# Fitting an antibody to an acidic patch on an acyl carrier protein

Carboxylates are costly to pull out of water, while leucine side chains favor being covered. The site considered here, on an acyl carrier protein from Streptomycetaceae, mixes both across short helices and loops, so an antibody Fv must accommodate them side by side. Every structure and binding outcome below comes from computation, and none from measurement.

Target sequence: MNPAPHPETSEQVLDQMTGLLCERLGLLPEEVTHDARLREDLGMDSLDLVELVSILEENLGAPVDDEDAQRLSTVGEVVAHVVDLRGAAAAAAATAGAGAGAVR

Starting Fv: VH: QVQLQQSGPELVRPGASVKISCKASGYTFTKSYMNWVKQRPGQGLEWIGWIFPGNGRTKYNEKFKGKATLTVDKSSSTAFMQLSSLTSEDSAVYFCATRTRDYHFYWGQGTTVTVSS VL: DIVMTQAAFSNPVTLGTSASISCRSSKSVVKSNGTNVLYWYLQRPGQSPQLLIYRASDRFSGVPDRFSGSGSGTDFALRISRVEAEDVGVYYCGQNLARRHTFGTGTKLELK

This is the structural model for those sequences.
Amino acid sequence: MNPAPHPETSEQVLDQMTGLLCERLGLLPEEVTHDARLREDLGMDSLDLVELVSILEENLGAPVDDEDAQRLSTVGEVVAHVVDLRGAAAAAAATAGAGAGAVR
Amino acid sequence: QVQLQQSGPELVRPGASVKISCKASGYTFTKSYMNWVKQRPGQGLEWIGWIFPGNGRTKYNEKFKGKATLTVDKSSSTAFMQLSSLTSEDSAVYFCATRTRDYHFYWGQGTTVTVSS
Amino acid sequence: DIVMTQAAFSNPVTLGTSASISCRSSKSVVKSNGTNVLYWYLQRPGQSPQLLIYRASDRFSGVPDRFSGSGSGTDFALRISRVEAEDVGVYYCGQNLARRHTFGTGTKLELK
Repeated sequence: MNPAPHPETSEQVLDQMTGLLCERLGLLPEEVTHDARLREDLGMDSLDLVELVSILEENLGAPVDDEDAQRLSTVGEVVAHVVDLRGAAAAAAATAGAGAGAVR
Repeated sequence: QVQLQQSGPELVRPGASVKISCKASGYTFTKSYMNWVKQRPGQGLEWIGWIFPGNGRTKYNEKFKGKATLTVDKSSSTAFMQLSSLTSEDSAVYFCATRTRDYHFYWGQGTTVTVSS
Repeated sequence: DIVMTQAAFSNPVTLGTSASISCRSSKSVVKSNGTNVLYWYLQRPGQSPQLLIYRASDRFSGVPDRFSGSGSGTDFALRISRVEAEDVGVYYCGQNLARRHTFGTGTKLELK
């Protein structure tokens, strides 16, 4: 399945990830492409991946599942994962708000 | 007009430390890796590691962990390499080199380090 | 690490003839976007390495067109047509995949 469900959301996440990866991990913007492999293309080691998880958790405000993080192998997979988690959080918030309004 | 200007030759004693510099100009210093490369007399090129000046992050060839320490001063666009616990095996020419976003690689002129008793 | 293999010497060449220098990598040096992150350098005695070719086949600015690079993946070559005296030196290939740089041991070009 294509991991880009909302053009503006995916674009924002990719821009943010590019900025963070360049600033925090020392990557060049032209290296941070959708298909770039985190280890093989970008040279990320285990410490870099720990920092990536930290970046993701800061942006989500919630912990990232270690098993899911270990499966991420490309920049595009990271973006799709963040988009999915933000979508789930947004859906949960809307359901909670809709429930509250209905009771009232 | 990318230029990397390295500090002058060093004559040092075994067991001492030395710090050599590489001043960069003609590109955005904080957005390109600064690499360091060793070349012993009559030998080939050996990659030591890189530093990313934007945040000071480093990666090292395992062979040079504990031997080389890479740092930067962003305000002067200068990269540094410190070599510790010097032995005769550390006598070499050391180059700084950077890759810019267009995949071009630029090299400093080299700094000769001579370790003698 | 990706090991780069070169022969230590080319066959000695006559001025004005062609030379070819081979380089092999132990693993592919191709990024996911198809870029071969492979370099050719010339080092003359007492000088720093001089970039000739980047991305396996792209000539750096100011490098004469008698220098050309070819190959992909793991097998690469540098060709020098019409060799001149100033071409004497040691030629290194190097790869920079995954932000790590490894070099071949160098191939010395000698004139007859």

Numbering runs sequentially along each chain and follows no antibody scheme. Binder residues carry the prefix VH or VL, and unprefixed residues belong to the target. Each mutant is compared with the parent, meaning the best design so far.

## 1. What does VL Leu97Val/Ala98Leu do?

Computed binding goes down sharply, and the parent stays. In CDR-L3, VL Leu97 grazes Glu40 and Asp41, while VL Ala98 lies lightly against the stretch from Arg39 to Gly43. The mutant has no reliable pose. Leucine may crowd a spot that suits alanine, although the valine could also contribute.

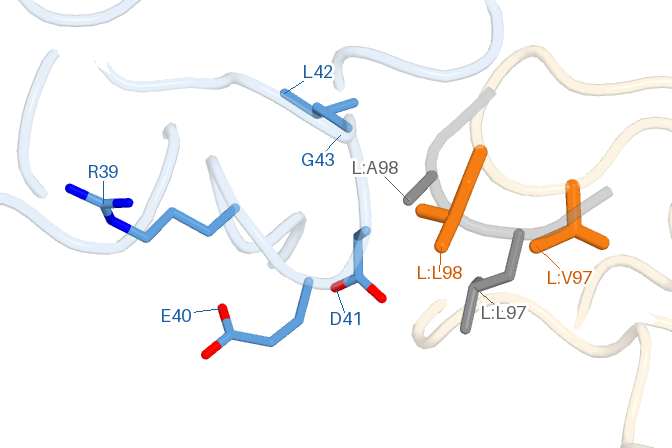
VL Leu97Val/Ala98Leu beside Arg39 to Gly43, with old side chains gray, new ones orange and target residues blue. Dashes in these pictures mark polar contacts in a single prediction; the text goes by what most predictions agree on, which may be fewer bonds.

## 2. How does VH Tyr33Phe/Lys59Thr fare?

It underperforms badly in silico and is dropped. VH Tyr33 in CDR-H1 packs against Gly26 and Leu28 and hydrogen-bonds to Glu31 and the Gly26 backbone. VH Lys59 in CDR-H2 pairs with Asp45 and Asp48 and bonds to the Gly43 backbone. No dependable pose emerges. Removing a hydroxyl and a charge together may cost too much in this binding arrangement.

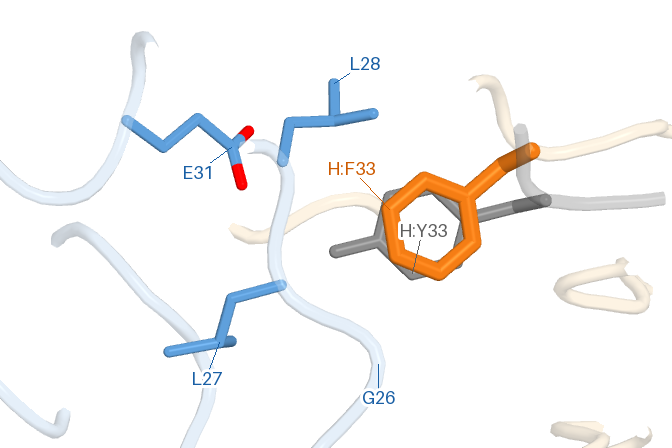
VH Tyr33Phe near Gly26, Leu28 and Glu31.

## 3. What follows from VH Arg57Tyr/VL Ser32Asp?

The mutant is expected to be a weaker binder, so the parent remains. VH Arg57 in CDR-H2 rests on Leu25 and forms a salt bridge with Asp48. VL Ser32 in CDR-L1 hydrogen-bonds to Asp41 and the Asp35 backbone. The new pose is uncertain, but giving up a cation while placing an acid near two others plausibly worsens the charge match.

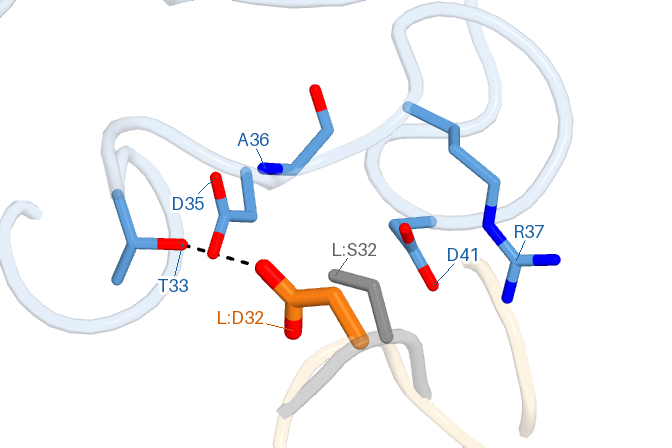
VL Ser32Asp near Asp35, Arg37 and Asp41.

## 4. What is the effect of VL Ala98Lys/Arg99Met?

The pair is predicted to destabilize the complex severely and is set aside. VL Arg99 in CDR-L3 lies on Leu27 and hydrogen-bonds to the backbones of Leu25 and Leu42. Methionine cannot donate such bonds from its side chain, and lysine greatly enlarges VL Ala98. With no trustworthy pose, the inference is only that a charge moved one position along may not replace the original.

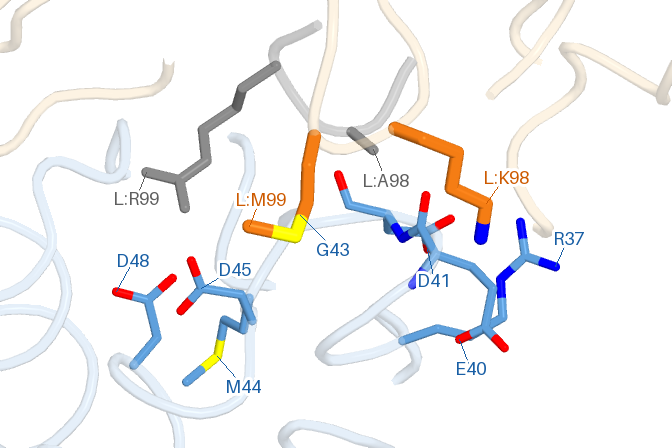
VL Ala98Lys/Arg99Met near Asp41, Gly43 and Asp48, with mutant and parent superposed.

## 5. What happens with VH Phe52Tyr/VL Leu97Ile?

These mutations are expected to reduce affinity, and neither is kept. VH Phe52 in CDR-H2 packs against Gly26, and VL Leu97 only skims the target. The mutant cannot be placed with confidence. An added hydroxyl or a β-branch could disturb the fit, but the contacts do not explain the loss.

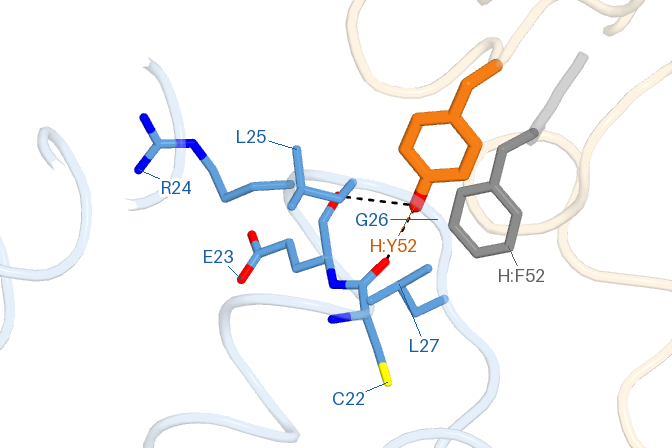
VH Phe52Tyr beside the target segment Cys22 to Leu27.

## 6. How does VH Arg99Thr/VL Leu97Phe compare?

This mutant is expected to be a much weaker binder, leaving the parent in place. VH Arg99 in CDR-H3 forms a salt bridge with Glu31, which short, neutral threonine cannot reproduce. VL Phe97 adds a ring where leucine hardly meets Glu40 and Asp41. No convincing pose results, and either change could be responsible.

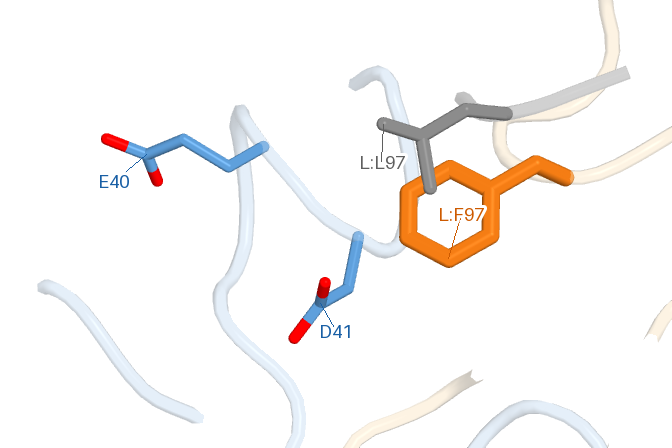
VL Leu97Phe near Glu40 and Asp41.

## 7. What comes of VH Arg57Asn/VL Leu97His?

Computed binding drops steeply, and the mutant is discarded. Asparagine lacks the reach and charge with which VH Arg57 engages Leu25 and Asp48, and no pose is well defined. VL Leu97 has now been replaced in four underperforming mutants. It might support its loop despite making little target contact, though it is never changed alone.

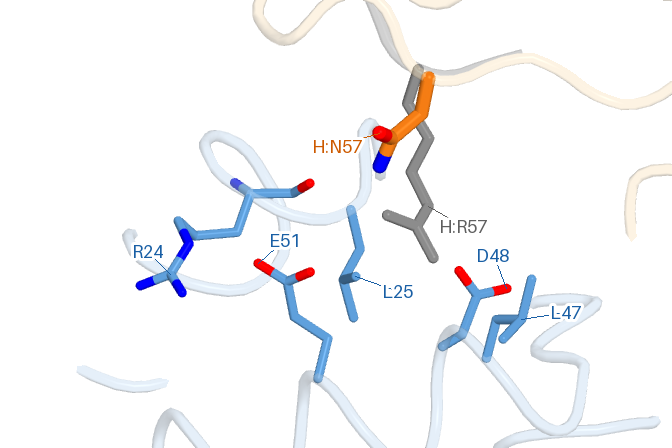
VH Arg57Asn near Leu25, Asp48 and Glu51, with mutant and parent superposed.

## 8. What does VH Tyr103Pro/VL Lys31Val do?

It outperforms the parent in silico and takes its place. VH Tyr103 in CDR-H3 has no lasting target contact, whereas proline packs against Glu30. In CDR-L1, VL Lys31 rests on Asp41, while its valine replacement rests on Glu31.

The pose shifts as well. VH Lys31 gains packing and a salt bridge with Glu23, and VH Phe52 reaches Leu25. Hydrogen bonds from VH Tyr33 to Glu31 and VH Asn55 to the Glu23 backbone disappear, as does the packing of VH Arg57 on Leu25. The compact side chains may let the Fv settle differently, with the credit belonging to the pair.

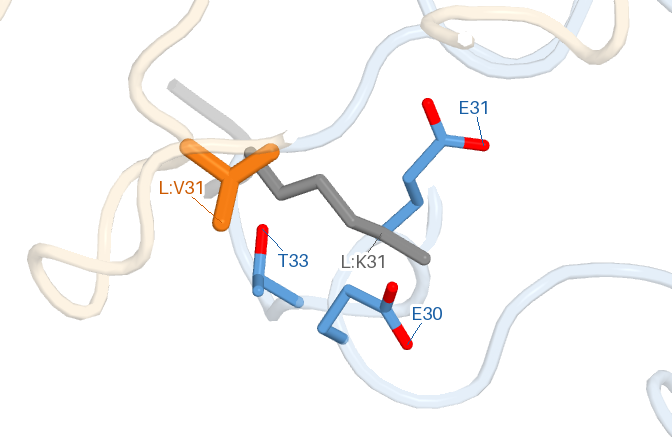
VL Lys31Val near Glu30, Glu31 and Thr33, with the two binders superposed.

## 9. What is the effect of VL Thr35Lys/Val37Lys?

The mutant underperforms in silico and is not carried forward. In CDR-L1, VL Lys37 forms a salt bridge with Glu31, which valine only brushes, but VL Lys35 loses threonine's packing on Glu30. VL Val31 and VL Ala98 also lose their contacts with Glu31. Other gains, including hydrogen bonds from VH Tyr33 and VL Asn33 to the target backbone, evidently do not compensate. Close fit seems to matter more here than extra positive charge.

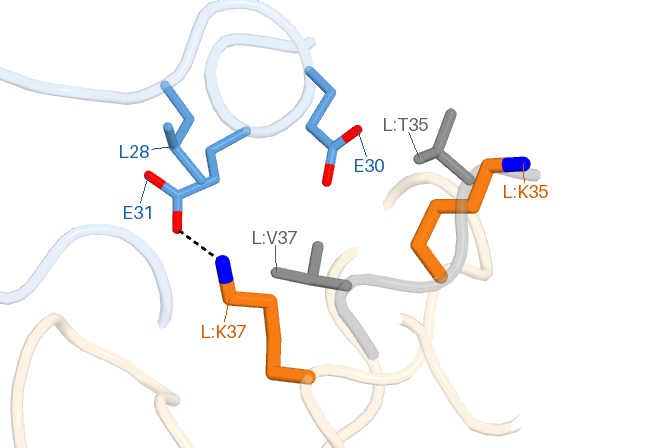
VL Thr35Lys/Val37Lys near Leu28, Glu30 and Glu31.

## 10. How does VH Arg99Gln/VL Arg99Gln fare?

The combination is expected to reduce affinity greatly, so both arginines stay. In the current parent, VH Arg99 packs against Leu28. VL Arg99 covers Leu27, bonds to the Leu25 backbone and pairs with Asp48. The mutant finds no reliable pose. Glutamine can still donate hydrogen bonds, which suggests that length or charge matters at one or both positions.

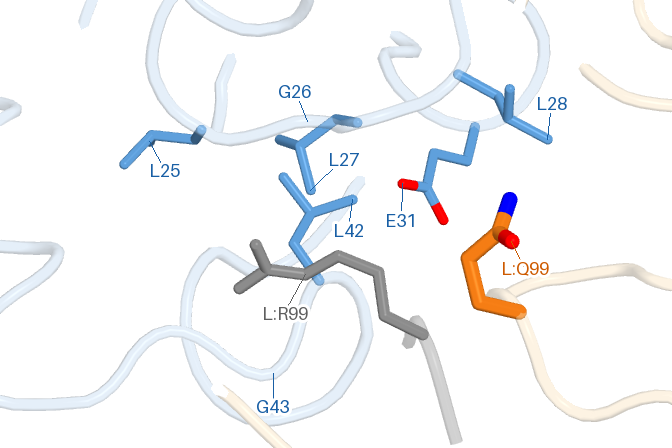
VL Arg99Gln near Leu25, Leu27 and Leu42.

## 11. What happens with VH Asn55Met/Arg57Tyr?

Computed binding falls a long way, and the parent is retained. In CDR-H2, VH Asn55 now hydrogen-bonds to the Arg24 backbone, while VH Arg57 bridges Asp45 and Asp48 and leans on Leu47. The mutant's placement is unresolved. Both replacements offer nonpolar surface, but probably not enough to repay the loss of these polar interactions.

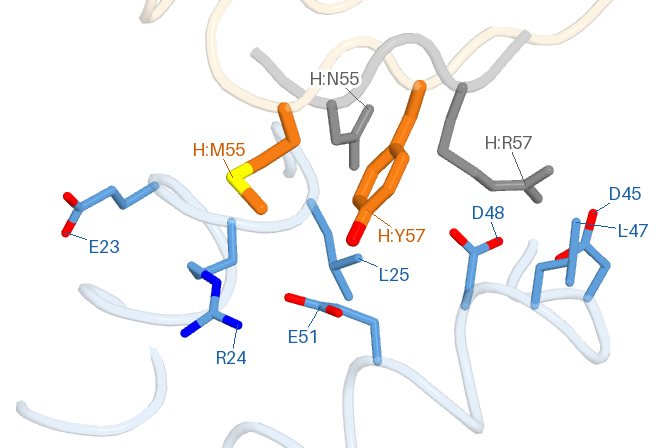
VH Asn55Met/Arg57Tyr near Arg24, Asp45, Leu47 and Asp48.

## 12. What follows from VH Lys59Glu/Arg101His?

Computed binding is essentially unchanged, and the parent stays. VH Lys59 bonds to the Gly43 backbone and pairs with Asp48, whereas glutamate makes no persistent contact. In CDR-H3, VH Arg101 only grazes Cys22 and Pro29, while histidine packs against Cys22 and Glu23. A gain may offset a loss, or neither position may matter much in this pose. Either way, the lysine is not indispensable here.

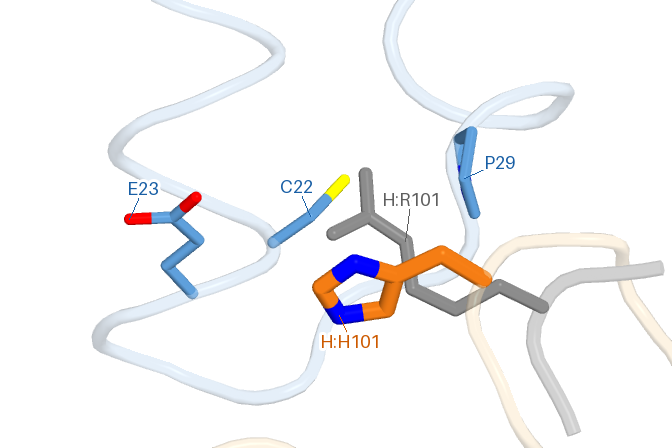
VH Arg101His near Cys22, Glu23 and Pro29.

## 13. How does VH Tyr33Leu/VL Asn33Ser compare?

The pair is predicted to stabilize the complex, and this mutant becomes the parent. VH Tyr33 has only glancing contact with Gly26 since the pose shift, and leucine packs against that residue. VL Asn33 in CDR-L1 rests on Thr33, whereas serine hydrogen-bonds to the Glu30 backbone. VH Arg99 also gains a bond to the Gly26 backbone, and VL Arg55 in CDR-L2 a salt bridge with Glu30. Smaller side chains may allow a closer approach, though their separate contributions are unknown.

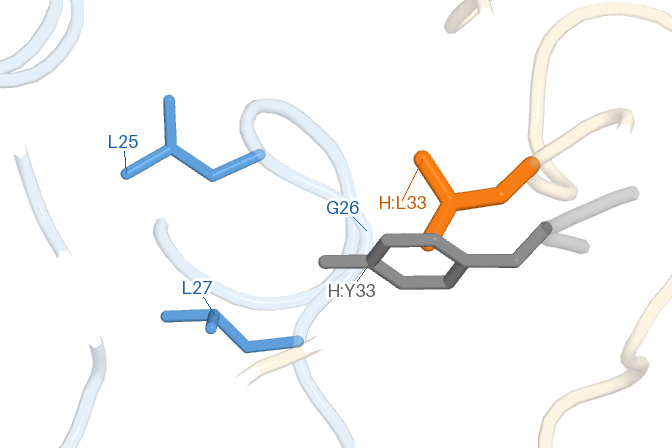
VH Tyr33Leu beside Leu25, Gly26 and Leu27.

## 14. What comes of VH Phe52Glu/Arg99Phe?

The mutant underperforms by a wide margin in silico and is dropped. In the parent, VH Phe52 covers Glu23, Arg24 and Gly26, while VH Arg99 holds the Gly26 backbone and packs on Leu28. The mutant docks differently. VH Glu52 hydrogen-bonds along Thr33 to Asp35 but sits near the like charge of Asp35, and VH Phe99 lies against Leu28, Glu30 and Glu31. These contacts appear to be poor substitutes for the grip around Gly26.

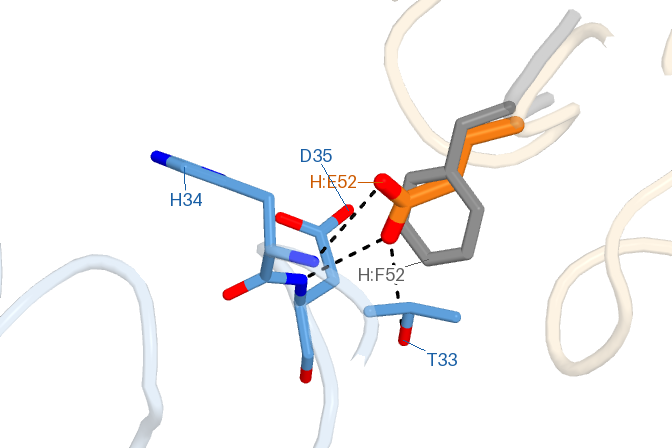
VH Phe52Glu near Thr33, His34 and Asp35, with the two binders superposed.

## 15. What does VH Phe52Asp/Arg57Ile do?

It is predicted to destabilize the complex strongly, and the parent stands. Again the Fv takes a different pose. VH Asp52 only skims Arg39, Met44 and Asp45, abandoning phenylalanine's seat on Gly26. VH Ile57 packs against Arg39 and Glu40, without arginine's salt bridges to Asp45 and Asp48. CDR-H2 probably loses both its aromatic packing and its charge match.

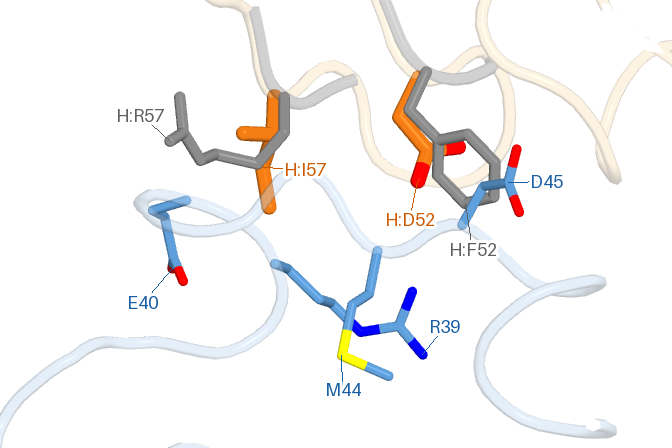
VH Phe52Asp/Arg57Ile near Arg39, Glu40, Met44 and Asp45, with the two binders superposed.

## 16. What is the effect of VH Pro103Tyr/VL Arg99Ile?

A much weaker binder is expected, so neither mutation is kept. VH Pro103 now packs against Leu28, and tyrosine restores the starting bulk. Isoleucine cannot supply the bonds that VL Arg99 makes to Asp48 and the Leu25 backbone. No credible pose is found, echoing the methionine and glutamine mutants at that position, although the reversion may add to the loss.

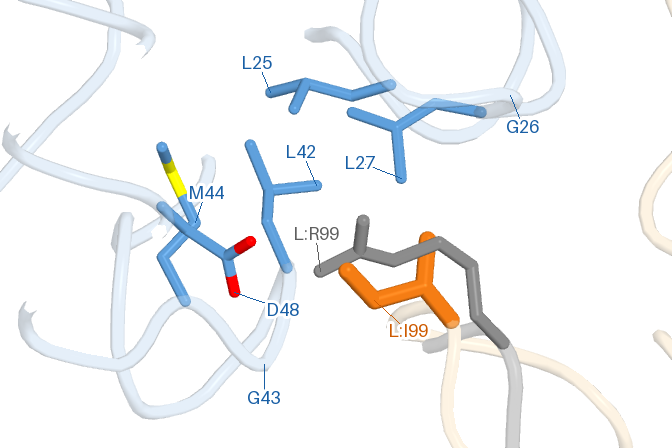
VL Arg99Ile near Leu25, Leu27, Leu42 and Asp48.

## 17. How does VL Ser33Pro/Ala98Asn fare?

Computed binding goes down heavily, and the parent is retained. Proline loses the bond from VL Ser33 to the Glu30 backbone. VL Asn98 keeps alanine's backbone bond to Glu31 and extends its packing from Leu42 to Asp41 and Gly43. VH Arg99 trades its Gly26 bond for a salt bridge with Glu30, and VL Asn96 reaches Leu28, but VL Ser32 releases Thr33. The lost hydrogen bonds may outweigh the added packing.

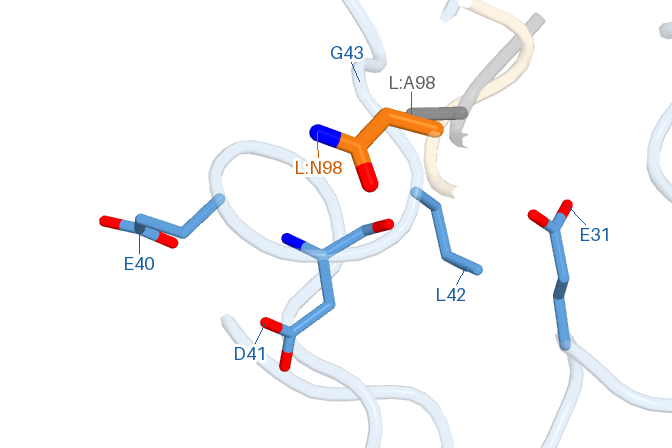
VL Ala98Asn near Glu31, Asp41, Leu42 and Gly43.

## The resulting design and what the target asks for

The best design is mutant 13, carrying VH Tyr33Leu/Tyr103Pro and VL Lys31Val/Asn33Ser. It is expected to be a much stronger binder than the starting Fv, with moderate confidence in the modelled interface.

Final Fv: VH: QVQLQQSGPELVRPGASVKISCKASGYTFTKSLMNWVKQRPGQGLEWIGWIFPGNGRTKYNEKFKGKATLTVDKSSSTAFMQLSSLTSEDSAVYFCATRTRDPHFYWGQGTTVTVSS VL: DIVMTQAAFSNPVTLGTSASISCRSSKSVVVSSGTNVLYWYLQRPGQSPQLLIYRASDRFSGVPDRFSGSGSGTDFALRISRVEAEDVGVYYCGQNLARRHTFGTGTKLELK

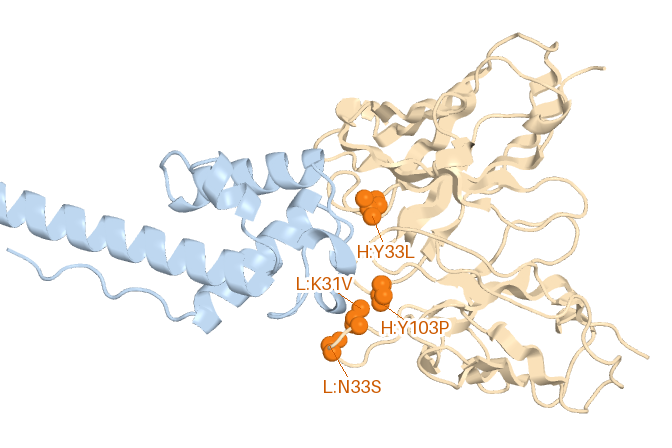
The final complex, with the target pale blue, the binder pale orange and side chains that differ from the start as orange spheres.

Because every mutant changes two residues, preferences at single positions remain inferences. The predictions favor arginines that combine packing with polar bonds: VL Arg99 at Leu25, Leu27 and Asp48, VH Arg99 at Gly26 and Leu28, and VH Arg57 at Asp45, Leu47 and Asp48. Every mutant that replaces one of them underperforms in silico.

Around Gly26 and Leu28, the predictions favor nonpolar cover from VH Phe52, VH Leu33 and VH Pro103. Near Glu30 and Glu31, they favor compact residues that pack or hydrogen-bond: VL Val31, VL Ser33, VL Thr35, VL Val37 and VL Ala98. VH Lys31 and VL Arg55 add salt bridges to Glu23 and Glu30.

The changes to avoid, on this computed evidence, are acids at VH 52, larger side chains at VL 98, replacement of VL Leu97, and lysines added together at VL 35 and VL 37. Acidic as this site is, the predictions favor positive charge only where the side chain also fits.